# Side-chain changes at a nanobody–toxin interface

The target is a toxin, or possibly one domain of it: MVVNGWTLFAHPLLLDQLGRATAAVEKAKAADPEGYRGTAQAKLLAMLVTLIFETIPADPTRPDYRQGGTLGSARKHWFRAKFGNGRFRLFFRYDSRSKVIIFAWVNDQSTLRTYGAKTDAYRVFKGMLDAGNPPDDWQTLLAAASDRAATERLDQAKPLDHPPSGAE

The starting binder is a 114-residue nanobody: DVQLQESGGGLVQAGGSLRLSCAASGSDIKNIVTGWWRQAPGKEREFVARIIGAVITNLADSVKGRFTISIDSAENTLALQMNRLKPEDTAVYYCFAKSNRDYWGQGTQVTVSS

Numbering runs sequentially along each chain, without an antibody scheme. All structures and outcomes here reflect a computed view of the interface, and none is a laboratory measurement.

Binder I52 and I56, in CDR2, rest on target strand residues T7 and F9. In a target loop, R97 is surrounded by binder W37, F96 and W104 and forms a salt bridge with binder D102, while S98 meets binder V33 and R50. CDR1 and CDR3 reach the target helix bearing W138 and Q139. Each mutant is made from the best design so far, the parent, and compared with it.

## V33T and I52L

The V33T/I52L mutant shows a large loss of predicted affinity. In the parent, V33 lies against target S98 and I52 against target T7 and F9, but the mutant cannot be placed reliably. Either threonine's added polarity or leucine's different branching may spoil the fit.

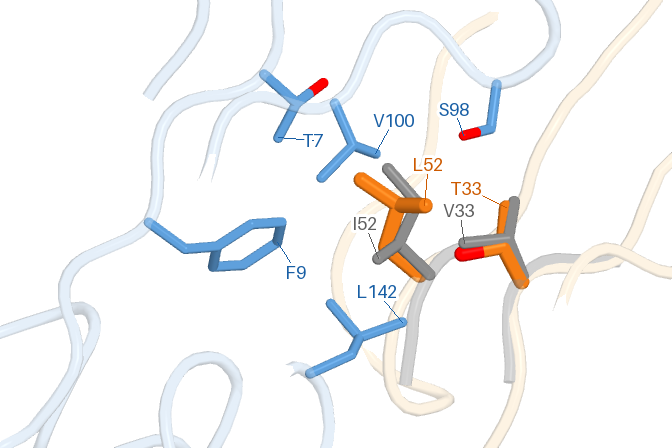
I52L and V33T overlaid on the parent's pose near target T7, F9 and S98, with old side chains gray, new ones orange and target residues blue. The close-ups each come from a single predicted structure, whose polar contacts are dashed; the text goes by what most predictions agree on, which may be fewer bonds.

## R50D and F96Q

The R50D/F96Q mutant is expected to lose much of its affinity. Parent R50 hydrogen-bonds to the target S98 backbone and touches K99, while F96 flanks target R97. No dependable pose emerges, plausibly because aspartate lacks the reach or glutamine the aromatic face.

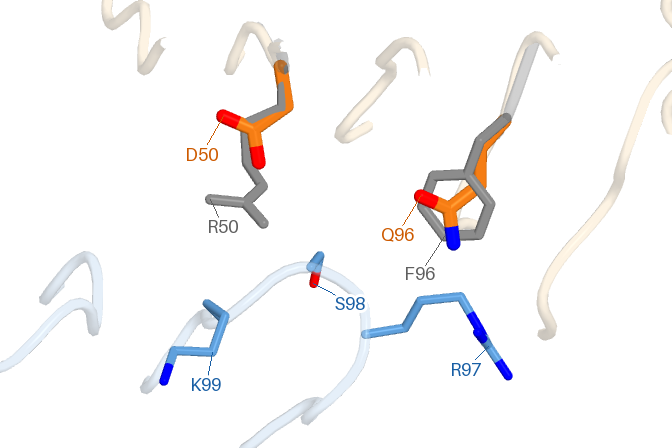
R50D and F96Q overlaid on the parent's pose near target R97, S98 and K99.

## N58D and N100H

With N58D and N100H, the modelled binder appears to bind far less tightly. Parent N58 only grazes target V2 and T7, whereas N100 hydrogen-bonds to target D137 and the W138 backbone. Histidine may fit poorly there, but the pose is uncertain and neither change is isolated.

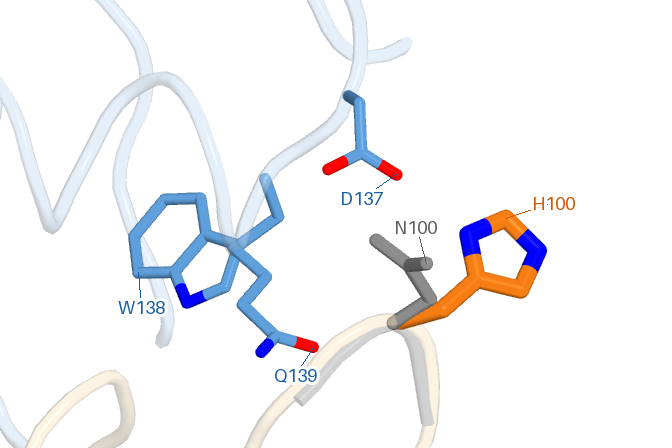
N100H overlaid on the parent's pose near target D137, W138 and Q139.

## I32H, N100K and D102Y

Together, I32H, N100K and D102Y sharply lower predicted affinity. They replace the residues that contact target Q139, hydrogen-bond to D137 and pair with R97, respectively, and no clear binding mode remains. Losing the negative charge beside target R97 is one possible cause.

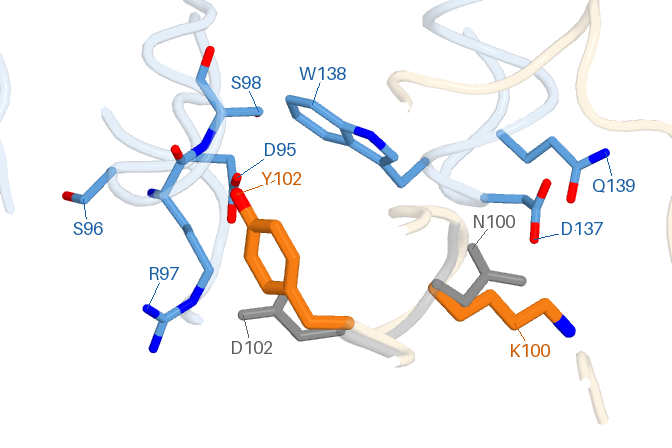
N100K and D102Y overlaid on the parent's pose near target D95, R97 and D137.

## S99V and N100S

The S99V/N100S mutant yields a steep fall in computed affinity. Parent S99 scarcely meets target W138 and Q139, and the mutant has no trustworthy pose. Valine may crowd that helix, or serine may be too short to preserve the hydrogen bonds of binder N100.

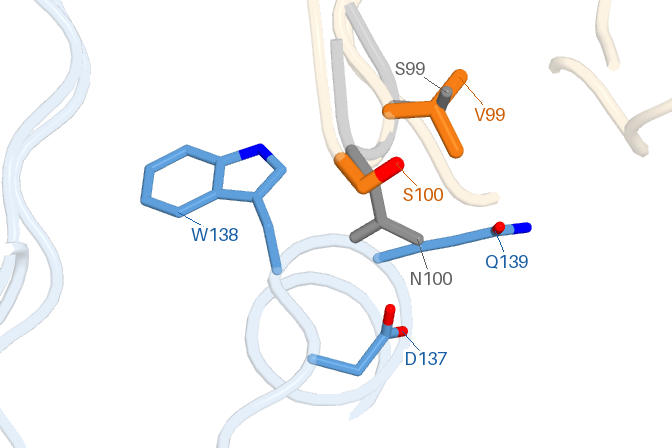
N100S and S99V beside target D137, W138 and Q139.

## G53N, V55R and N100D

The G53N/V55R/N100D mutant is expected to gain greatly in affinity, and it becomes the parent. G53 and V55 hardly reach target S146. Now N53 hydrogen-bonds to its side chain and backbone, while R55 bonds to that backbone and to target T151 and lies along target R148 despite their like charges.

Binder D100 has no stable contact, I56 leaves target T7, and K98 loses its salt bridge to target D95. The longer polar side chains in CDR2 probably outweigh these losses, although no change is tested alone.

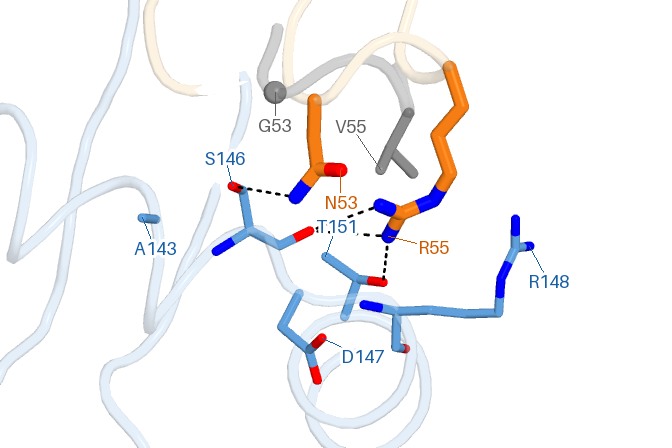
V55R and G53N beside target S146, R148 and T151.

## R50H and F96S

With R50H and F96S, modelled binding appears much weaker. H50 keeps the hydrogen bond to target S98 but misses K99, and S96 gives up the contact with target R97. Binder N58 gains contacts with target V2 and G5, while packing against target Q139 and S146 diminishes. The shorter side chains may leave the R97 loop too exposed.

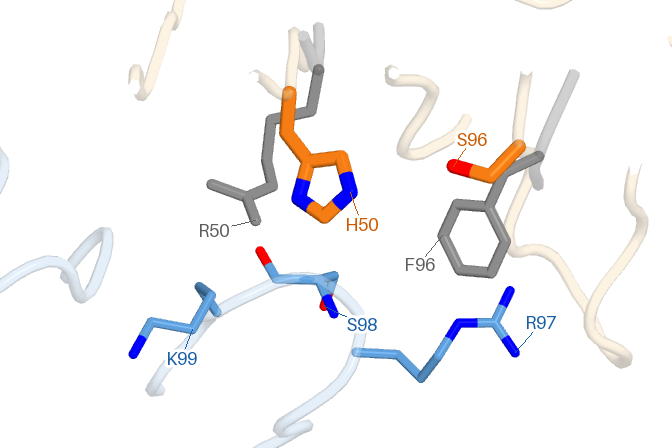
R50H and F96S beside target R97, S98 and K99.

## I56V

I56V alone greatly lowers predicted affinity. Parent I56 rests on target F9, and removing a single carbon leaves no reliable pose. Since valine is also hydrophobic and branched, this contact seems to depend on precise reach.

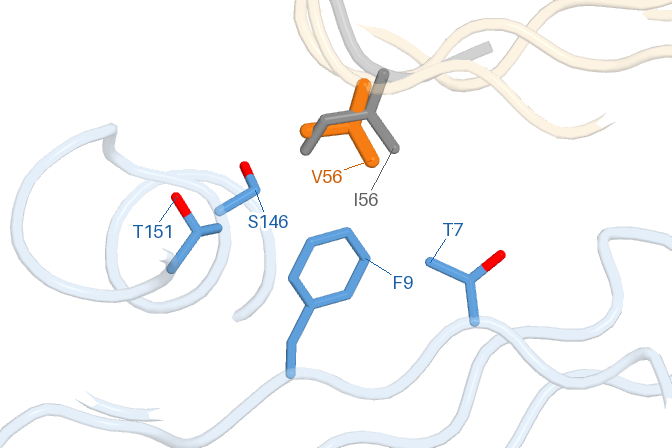
I56V beside target T7, F9, S146 and T151.

## R55Y

R55Y brings a large loss of predicted affinity. Like arginine, tyrosine hydrogen-bonds to target S146 and T151 and lies against R148. It even adds a bond to the R148 backbone, and binder K98 regains its salt bridge to target D95. The contacts do not explain this result.

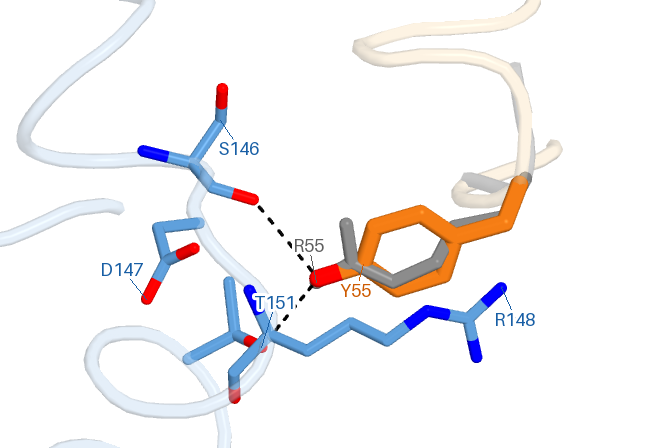
R55Y beside target S146, R148 and T151.

## R55L, I56E and K98S

The R55L/I56E/K98S mutant is predicted to lose affinity heavily, and its placement is uncertain. Leucine has no side-chain donor for target S146 or T151, glutamate puts a charge by hydrophobic target F9, and serine probably falls short of target D95. Any of these could contribute.

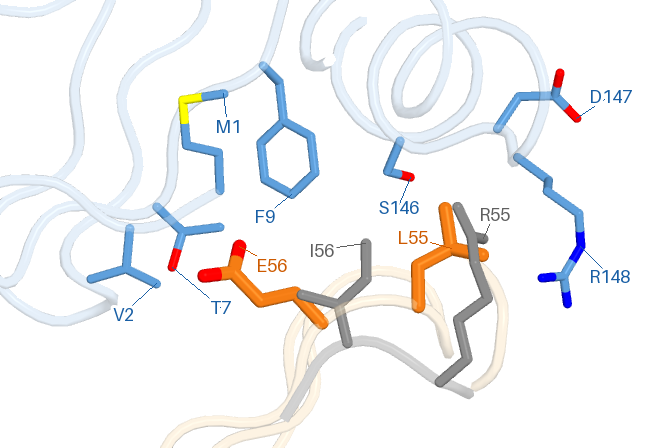
R55L and I56E overlaid on the parent's pose near target F9, S146 and R148.

## S27T

With S27T, the modelled binder appears to bind about as tightly, and the parent is retained. The serine's hydrogen bond to target Q139 gives way to a glancing contact, suggesting that this bond contributes little.

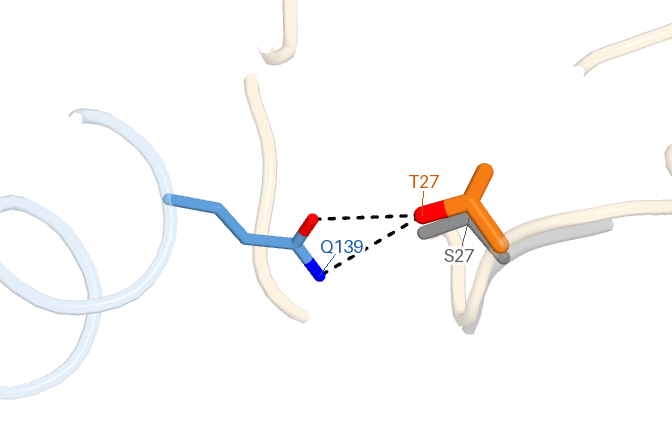
S27T beside target Q139.

## I56F, S99Q and D102E

Combining I56F, S99Q and D102E cuts predicted affinity severely and leaves no convincing pose. Each change enlarges a side chain, next to target F9, W138 and R97 respectively. Crowding is a reasonable guess, and glutamate may misalign the salt bridge to R97 despite keeping the charge.

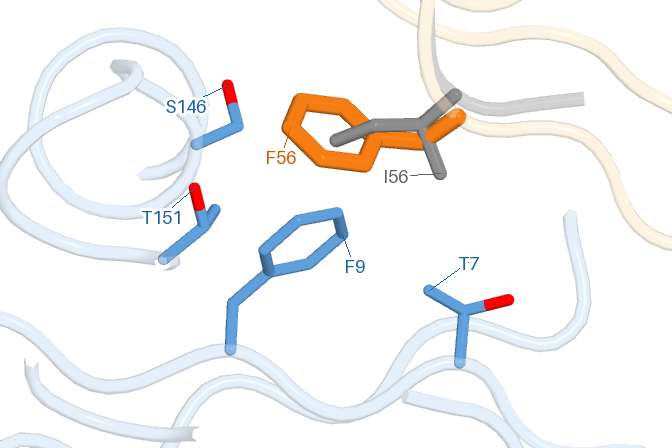
I56F beside target T7, F9, S146 and T151.

## R55H

R55H produces a large drop in computed affinity. Histidine retains the contacts with target S146 and R148 but loses the hydrogen bond to T151. Tyrosine keeps that bond and also fares badly, so arginine's length, flexibility or charge may matter more than the bond itself.

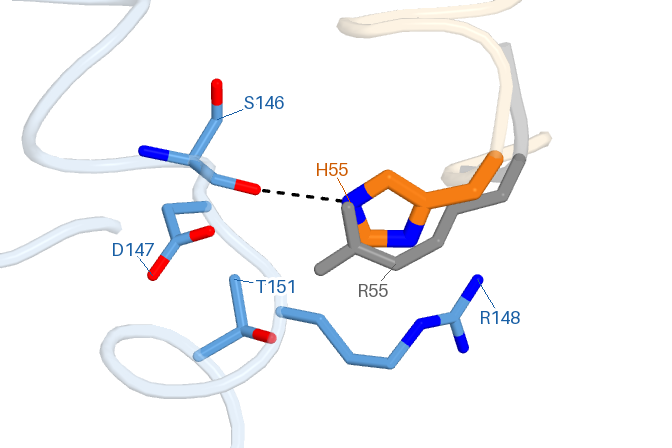
R55H beside target S146, R148 and T151.

## R50Y, R55G and K98N

The R50Y/R55G/K98N mutant is expected to bind far more weakly. The parent residues engage target S98, the S146–T151 stretch and D95 respectively, and the mutant finds no well-defined pose. Removing arginine 55 is a likely contributor, given the single changes there.

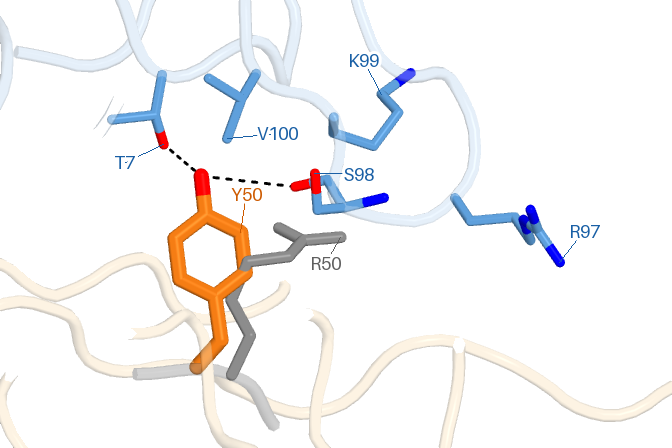
R50Y beside target T7, R97, S98 and K99.

## F96W

With F96W, the modelled binder appears to bind more tightly, and the change is carried forward. Tryptophan keeps the contact with target R97 and extends to S98, while binder D102 now also packs against R97. The broader ring probably covers this loop more fully, and aromatic faces generally suit arginine's flat, charged group.

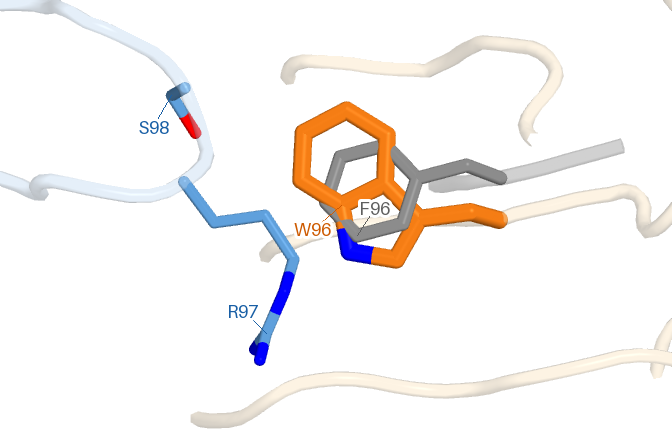
F96W beside target R97 and S98.

## N31F and N58R

N31F and N58R together raise predicted affinity, and both are kept. Position 58 trades the parent's hydrogen bond to target T7 for packing against target K99. N31 brushes target Q139 and L142, whereas F31 has no persistent contact.

Elsewhere, binder I32 gains target L142 and A143, and binder R50 bonds to T7 while leaving K99. Binder S27 loses its bond to target Q139, and V33 leaves target S98. The benefit may come from this resettling and cannot be assigned to either change.

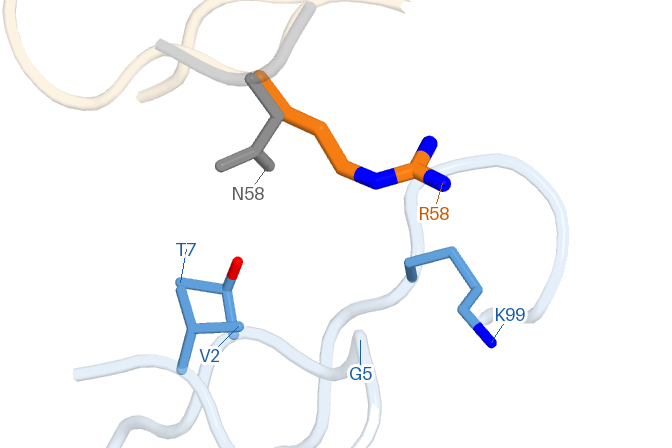
N58R beside target V2, G5, T7 and K99.

## G53N, V55R, N100D, F96W, N31F and N58R combined

The best design overall, predicted to bind far better than the start, is: DVQLQESGGGLVQAGGSLRLSCAASGSDIKFIVTGWWRQAPGKEREFVARIINARITRLADSVKGRFTISIDSAENTLALQMNRLKPEDTAVYYCWAKSDRDYWGQGTQVTVSS

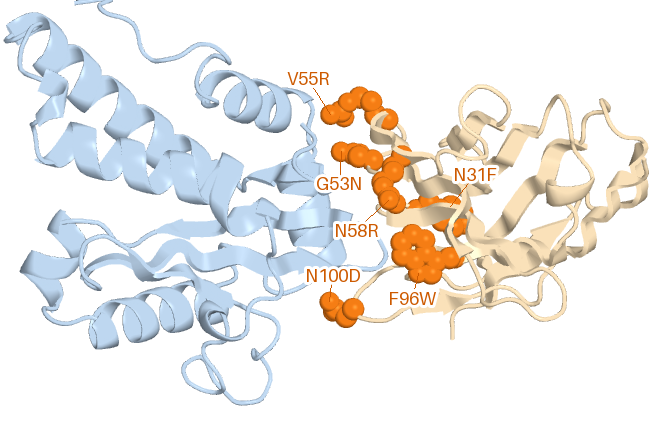
The final complex, with the target pale blue, the binder pale orange and side chains that differ from the start as orange spheres.

The predictions favor an aromatic enclosure for target R97, built from binder W37, W96 and W104, with D102 supplying the opposite charge. Beside it, they favor the long R50 at the target S98 backbone and retain K98 against target D95 and W138. Target F9 is best served by binder I52 and I56, and the helix around target L142 by aliphatic I32 and V33. Toward target S146, R148 and T151, the preferred pair is polar N53 with R55. Binder R58 and F31 are supported only in combination, while position 27 accepts serine or threonine.

The clearest things to avoid are shortening I56 and replacing R55 with a ring, even one that preserves its contacts. Mutants with several changes also argue, less directly, against small polar residues at 96 and against replacing R50, K98 or D102.